# Editing a nanobody against a cupin protein

The target was an (S)-ureidoglycine aminohydrolase cupin domain-containing protein from Betaproteobacteria.

Target sequence: MAPEIILIDSTEGHPPTRDQPRADRRVHGAPQRETWTLHEAGPMSAGIWTCEVGRWRIAFPAGRQEFFHVLQGRVRLHGPVGAVDVGPGQGAVIPPGFAGEFEVLEPVRKQFVLVDVNG

Starting nanobody, numbered sequentially rather than by an antibody scheme: QVQLVESGGGLVQAGGSLRLSCAASGNFSVIYIMGWYRQTPGSQRELVATIMYDMYDPAGNTNYVDSVKGRFTISGDNAKNTVYLQMSSLKPEDTAVYYCNLKRYVRNIGKLGDYWGQGTQVTVSS

Predicted complex (target, then binder):
Amino acid sequence: MAPEIILIDSTEGHPPTRDQPRADRRVHGAPQRETWTLHEAGPMSAGIWTCEVGRWRIAFPAGRQEFFHVLQGRVRLHGPVGAVDVGPGQGAVIPPGFAGEFEVLEPVRKQFVLVDVNG
Amino acid sequence: QVQLVESGGGLVQAGGSLRLSCAASGNFSVIYIMGWYRQTPGSQRELVATIMYDMYDPAGNTNYVDSVKGRFTISGDNAKNTVYLQMSSLKPEDTAVYYCNLKRYVRNIGKLGDYWGQGTQVTVSS
Repeated sequence: MAPEIILIDSTEGHPPTRDQPRADRRVHGAPQRETWTLHEAGPMSAGIWTCEVGRWRIAFPAGRQEFFHVLQGRVRLHGPVGAVDVGPGQGAVIPPGFAGEFEVLEPVRKQFVLVDVNG
Repeated sequence: QVQLVESGGGLVQAGGSLRLSCAASGNFSVIYIMGWYRQTPGSQRELVATIMYDMYDPAGNTNYVDSVKGRFTISGDNAKNTVYLQMSSLKPEDTAVYYCNLKRYVRNIGKLGDYWGQGTQVTVSS
């Protein structure tokens, strides 16, 4: 099979995985999350993610990192040193081993690339 | 593509314990749901427990049917792509064929699937 270019832009015709943060992780709210995994190859996956307003604790294992680019809305990543806001047109990396909180300030739609290598 | 291999079933007295294992092989992402279902002859396959892995929490998120809460524990070992069902305080009504299940959805590789193991018999004698 010849590989084809996959546009990380549209969720039309693709069912999302729907979830919420675990109850014991929630700081505020019970936000509904939707994830469209549009591509997966080896340690890398890519897709579209949406989330309602809320805040919850997150932790990445040493082999996991994420790049994301915000299309709509606004998020705040709370780390050990301080917080970083990411809004439309901005991108950010959540690095391997990061532990902190993910906050959605305005309902968000983002493109993501997740790399998860098992060590 | 994905294959699920269950083990750990058998015969046990009421009040006893069993641990079921399900090893998944094949190519799949960090975002998936694994779980256990059970079925008695003439009945629909019934959910028992699930563990859902998301991008942000490596521990997984568990869910249980009410009839097993407090008695059964689902857990995972991501390094081995394996989930376990620890069953304790077993009752005769827990007697069933237990099936491992994997759900994942990835468009570009045609894996819009719902994968099942062959099942393992659990029999709880009174």

All structures and binding outcomes here were predicted from modelled interfaces, not measured.

## CDR2 and its neighbouring loops

The first mutant, D54K with P58A and Y105M, was predicted to bind far more weakly than the starting design, which remained the baseline. The binder's Asp54 had formed a salt bridge with target Arg33, despite lying near the like-charged target Asp19. Binder Pro58 had rested on target Pro61, while Tyr105 only grazed the surface. The mutant had no reliable pose, so repulsion between the new lysine and Arg33 was only one possible cause.

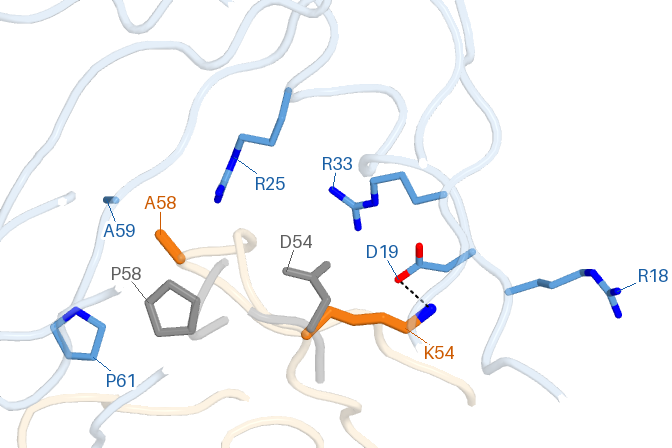
D54K and P58A near target Asp19, Arg33 and Pro61, with old side chains gray, new ones orange and target residues blue. Each close-up shows one of several predicted models, with close polar atoms joined by dashes; the text counts only contacts that most of the models share.

Combining D57Y, R104N and V106H made binding much less likely, by the model. In the baseline, binder Asp57 paired with target Arg25, binder Arg104 paired with target Glu40, and binder Val106 lay against target Thr37 and Glu40. Neutralizing charged partners in both CDR2 and CDR3 plausibly explained why the mutant could not be placed with confidence.

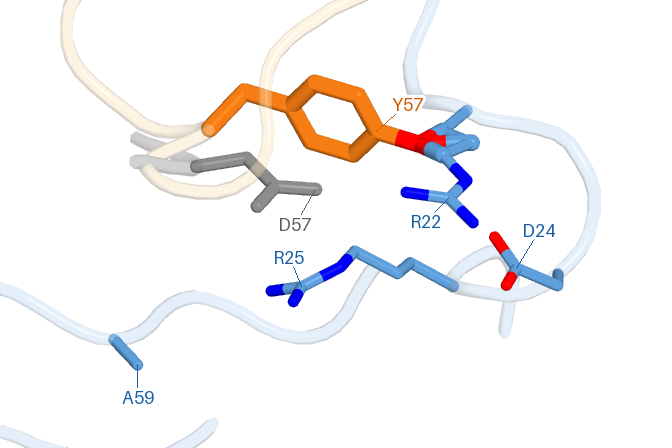
D57Y beside target Arg22, Asp24, Arg25 and Ala59.

With D57E and L112P, predicted binding was reduced. The binder's longer Glu57 kept the salt bridge to target Arg25 and added another to Arg22, while binder position 112 made no lasting contact as either residue. These contacts did not explain the decline. Proline might have strained the CDR3 backbone, but the edits were not tested separately.

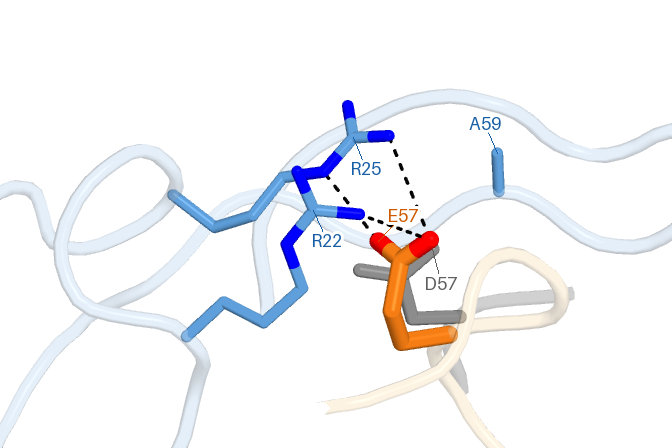
D57E with target Arg22, Arg25 and Ala59.

The Y56H and V106T mutant was far inferior by the score. Binder Tyr56 had nestled among target Trp49, Ile58, Phe60 and Phe102, hydrogen-bonding to target Glu66 and Lys110. Tyrosine suits such a pocket because it offers an aromatic ring to the walls and a hydroxyl to the charged groups. The shorter histidine probably could not serve both, although no dependable pose emerged and V106T might have contributed.

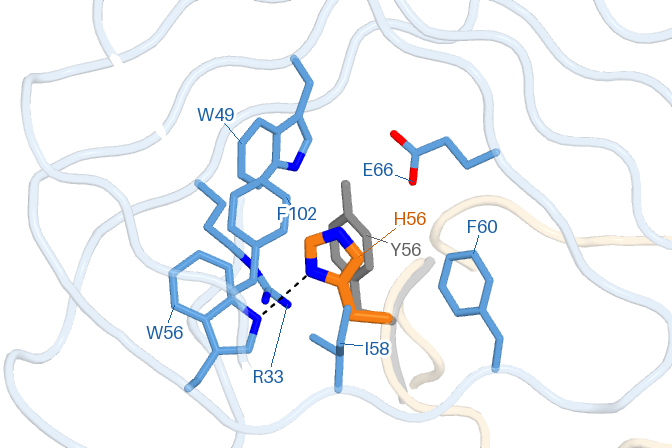
Y56H among target Trp49, Ile58, Phe60, Glu66 and Phe102.

After S29A, M52P and Y56K, the modelled interface deteriorated sharply, leaving the binding geometry uncertain. Lysine offered no ring to replace Tyr56 in the pocket. Binder Met52 had leaned on target Asp19, and proline there could have distorted the start of CDR2. Binder Ser29 had bonded to target Glu40 through its backbone, which alanine could in principle still do.

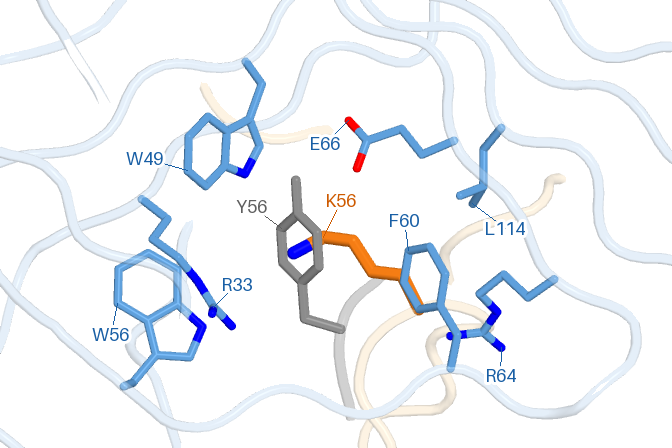
Y56K laid onto the earlier design's pose, with target Trp49, Phe60 and Glu66.

V30W, M52W and P58L together greatly reduced predicted binding. Binder Val30 had only skimmed target Glu40 and Leu114, whereas Met52 and Pro58 had sat against target Asp19 and Pro61, respectively. The bulky tryptophans may have crowded the interface, but there was no trustworthy pose in which to check this.

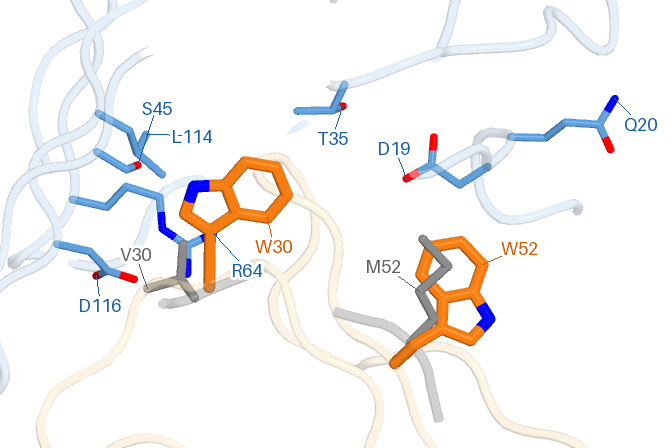
V30W and M52W near target Asp19, Thr35, Leu114 and Asp116.

## Around target Glu40 and Arg25

The mutant carrying F28Y and K111R was predicted to bind more tightly and became the baseline. Binder residue 28 merely brushed target Glu40 before and after, and residue 111 had no persistent partner in either form. The new contacts arose elsewhere: binder Val30 met target Thr37, Tyr105 met target His14, and Arg107 met target Ile6. This suggested an indirect adjustment of the loops, attributable to neither edit alone.

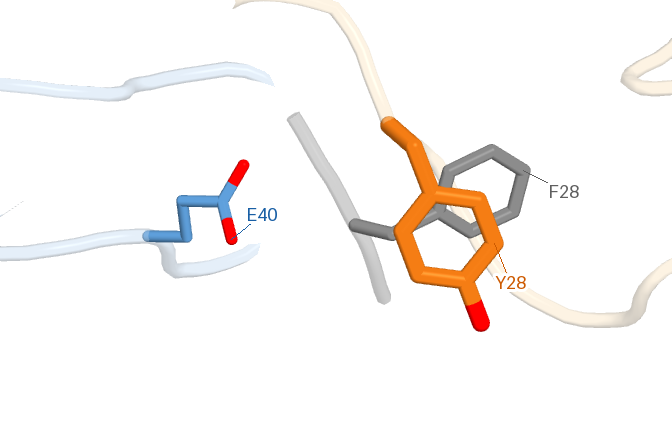
F28Y beside target Glu40, with the old binder laid onto the new pose.

Against this baseline, D54A, M55N and D57N made the nanobody much less likely to bind, by the model. Binder Met55 had covered a hydrophobic patch formed by target Trp49, Phe112 and Leu114, a poor chemical match for a short, polar asparagine. The other edits removed the charges that paired with target Arg33 and Arg25. Any of these losses could have contributed, and no convincing complex was found.

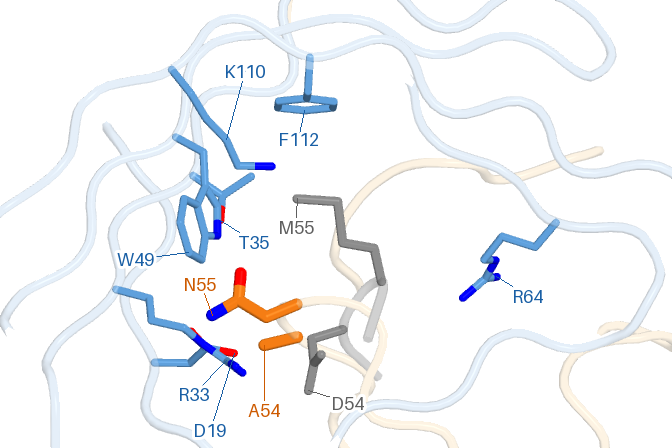
M55N and D54A laid onto the earlier design's pose, near target Arg33, Trp49 and Phe112.

I31Y with D57Y was far inferior by the score. Binder Ile31 had touched target Thr17, Asp19 and Thr35, but tyrosine retained only Thr35. Binder Tyr57 lay against target Arg25, Ile58 and Ala59 without the former salt bridge. Binder Met55 also lost target Trp49, and CDR1 lost further packing. New backbone hydrogen bonds to target Glu40 and Arg64 apparently could not compensate.

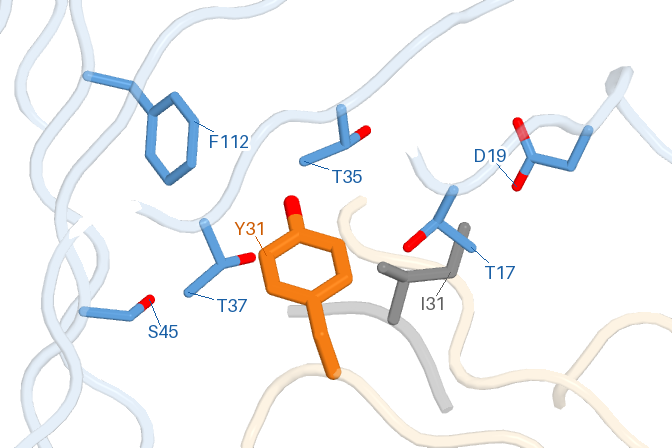
I31Y with target Thr17, Asp19 and Thr35.

Predicted binding fell steeply with P58V and R104H. In this baseline, binder Pro58 rested on target Ala59, and binder Arg104 still paired with target Glu40. Histidine, shorter and mostly neutral, was unlikely to preserve that salt bridge, and valine may have loosened the CDR2 turn. The pose was too uncertain to confirm either idea.

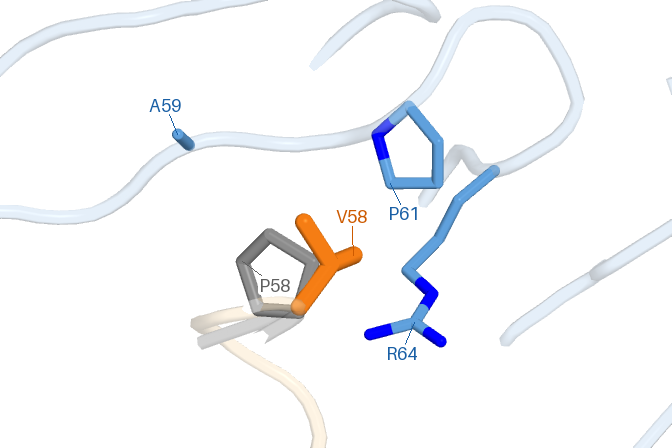
P58V near target Ala59, Pro61 and Arg64.

## CDR3, target His14 and the Thr37–Glu40 strand

With R107P and G110R, the modelled interface improved, and both edits joined the baseline. Binder Arg107 had reached target Ile6, His14 and Leu38, hydrogen-bonding to the Leu38 backbone. Pro107 instead lay along target Thr37, Leu38, His39 and Glu40. Binder Gly110 had scarcely reached target Pro15, whereas Arg110 settled against target His14. The pair seemed to divide the work, with a compact ring fitting the strand and a long side chain covering the histidine.

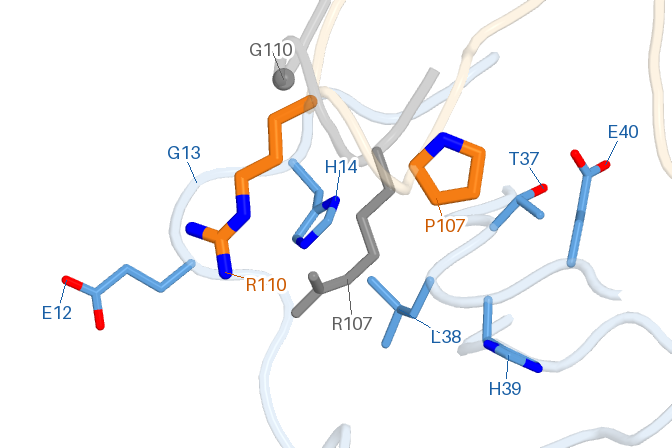
R107P and G110R with target His14 and Thr37 through Glu40.

The Y28R, D57K and Y105G mutant was predicted to bind far more weakly. Binder Tyr28 had no stable contact to lose, but Tyr105 had hydrogen-bonded to target His14 and pressed against it and Pro15. Glycine removed that side chain entirely, while D57K put a positive charge where the binder had paired with target Arg25. Both were plausible causes, though the model settled on no reliable arrangement.

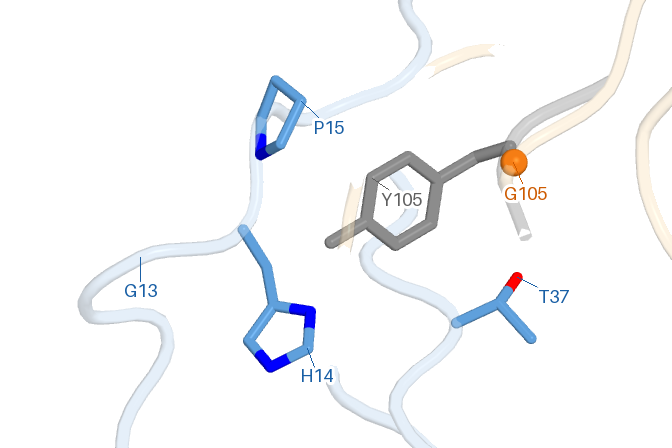
Y105G laid onto the earlier design's pose, beside target His14, Pro15 and Thr37.

S29I and P107Y reduced predicted binding. Binder Ser29 had been touching target Asp116, whereas isoleucine only grazed target Glu40. Of the strand residues that proline had covered, binder Tyr107 kept just Leu38. The larger side chains thus made less contact at their own sites, suggesting that shape mattered more than bulk.

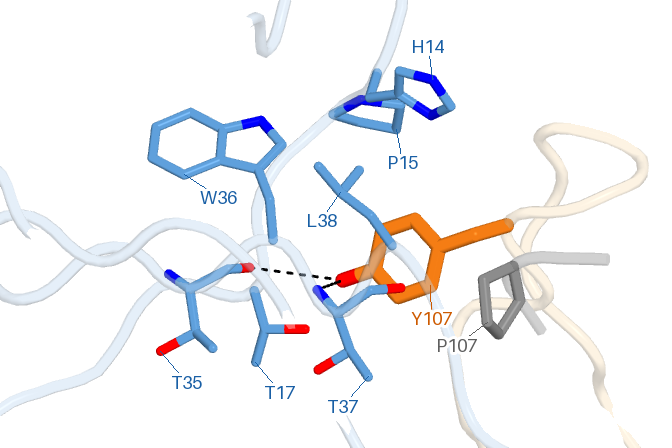
P107Y near target His14, Thr37 and Leu38.

## The aromatic pocket and its surroundings

D54Q, D57E and P58L left predicted binding essentially unchanged, and the baseline was kept. Binder Gln54 gave up the salt bridge to target Arg33, but replaced the like-charge encounter with target Asp19 by a hydrogen bond and also bonded to the backbone of target Gln20. Binder Glu57 left target Arg25 to pair with Arg33, and Leu58 contacted target Pro61 instead of Ala59. The gains and losses appeared to cancel, with one acid taking over another's partner.

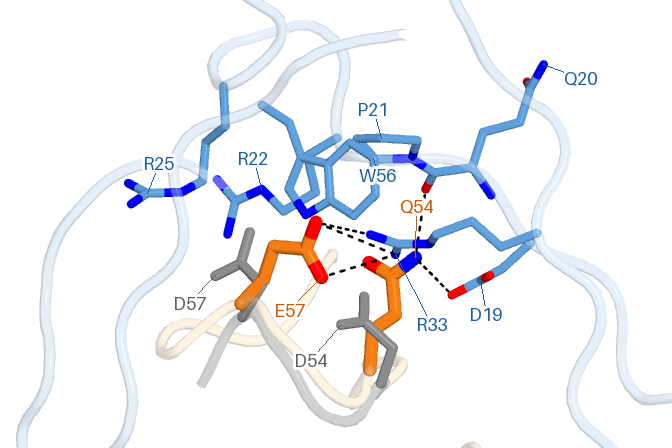
D57E and D54Q among target Asp19, Gln20, Arg22, Arg25 and Arg33.

The mutant with V30E, Y56N and Y105F was much less likely to bind, by the model, and had no credible pose. Asparagine lacked the ring and reach of binder Tyr56. V30E put a charge where valine had touched target Phe112, and Y105F removed a hydroxyl beside target His14. Every replacement of Tyr56 had accompanied a large decline, which implicated the pocket, although other edits were always present.

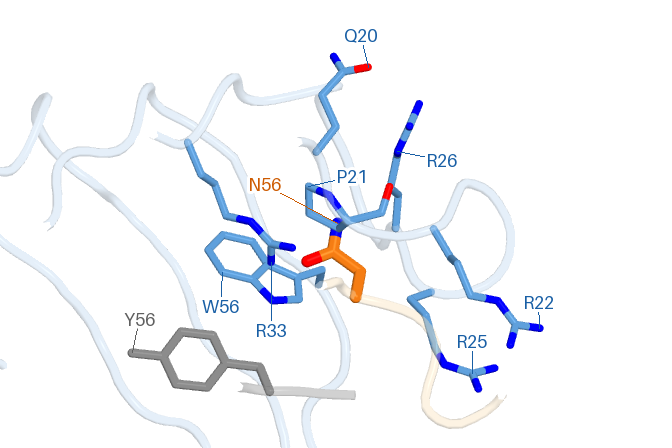
Y56N laid onto the earlier design's pose, with target Arg22, Arg25, Arg33 and Trp56.

## CDR3 and CDR1 along the target's strands

The modelled interface deteriorated greatly with Y105K, P107H and R110I. Binder Lys105 lost the tyrosine's hydrogen bond and packing at target His14, and binder Ile110 hardly reached that histidine. Binder His107 touched target His14, Pro15 and Leu38 and bonded to the backbones of Pro15 and Thr37, but abandoned His39 and Glu40. The added hydrogen bonds seemingly did not repay the lost fit.

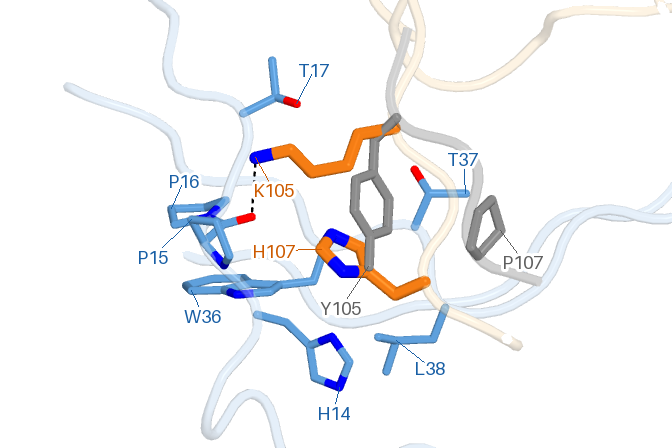
P107H and Y105K near target His14, Pro15, Thr37 and Leu38.

S29Y with I31K was inferior by the score. Binder Tyr29 preserved the contact with target Asp116, and Lys31 gained a salt bridge to target Asp19 while losing Thr35. Elsewhere, binder Asp57 no longer packed closely against target Arg25. The new ion pair may have been worth less than the lost packing and the cost of stripping water from lysine.

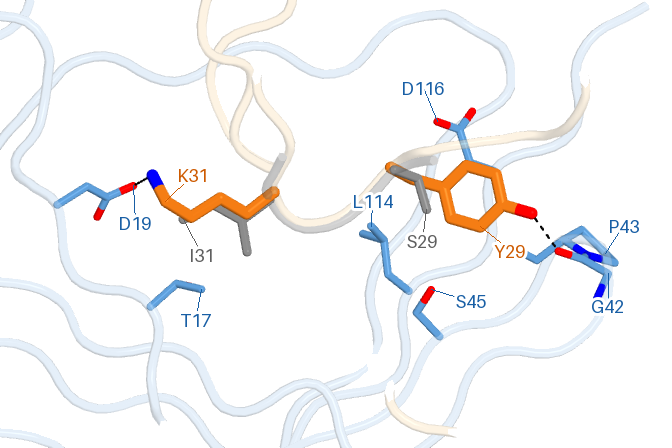
I31K and S29Y with target Thr17, Asp19 and Asp116.

The V30K, I31M and D57E mutant was predicted to bind more tightly and became the baseline. Binder residue 30 moved from target Phe112 to Asp116, a suitable neighbour for lysine, although no salt bridge was seen. Binder Met31 left the isoleucine's polar partners for the hydrophobic target Phe112 and Leu114. Binder Glu57 paired with target Arg22 as well as Arg25. Backbone hydrogen bonds to target Glu40 and Arg64 appeared, while the one between binder Tyr56 and target Ala59 disappeared. Because D57E had also featured in an inferior mutant and an unchanged one, the gain could be assigned only to the combination.

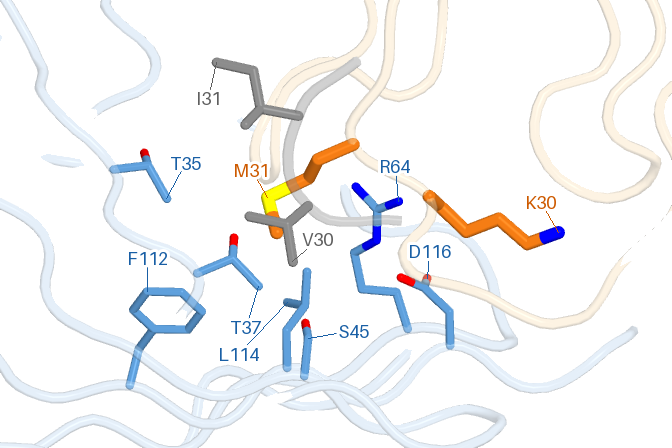
I31M and V30K near target Phe112, Leu114 and Asp116.

## The whole interface

This last mutant was the best design, far superior to the start by the score and with a confidently predicted interface. It carried F28Y, V30K, I31M, D57E, R107P, G110R and K111R.

Final sequence: QVQLVESGGGLVQAGGSLRLSCAASGNYSKMYIMGWYRQTPGSQRELVATIMYDMYEPAGNTNYVDSVKGRFTISGDNAKNTVYLQMSSLKPEDTAVYYCNLKRYVPNIRRLGDYWGQGTQVTVSS

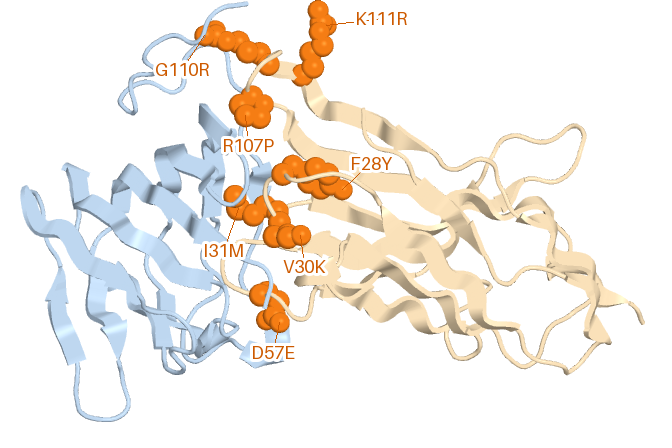
The final complex, with the target pale blue, the binder pale orange and side chains that differ from the start as orange spheres.

The predictions favored a binder anchored by CDR2, with tyrosine at 56 in the aromatic pocket, bonding to target Glu66 and Lys110. Flexible hydrophobic side chains at binder positions 55 and 31 covered target Phe112 and Leu114, with lysine at 30 beside target Asp116. Acids at binder positions 54 and 57 complemented target Arg33, Arg22 and Arg25, although glutamine at 54 was tolerated when Glu57 took over Arg33. In CDR3, the favored pattern placed Arg104 opposite target Glu40, compact Pro107 along the Thr37–Glu40 strand, and Tyr105 and Arg110 against target His14.

Since every mutant combined edits, these preferences remained inferences. The predictions argued against replacing binder Tyr56, making position 55 polar, removing the acid at 57 or the arginine at 104, giving up Tyr105, or putting bulky aromatics at 30, 31, 52 or 107. An added salt bridge or hydrogen bond did not ensure better predicted binding, particularly when existing packing was lost.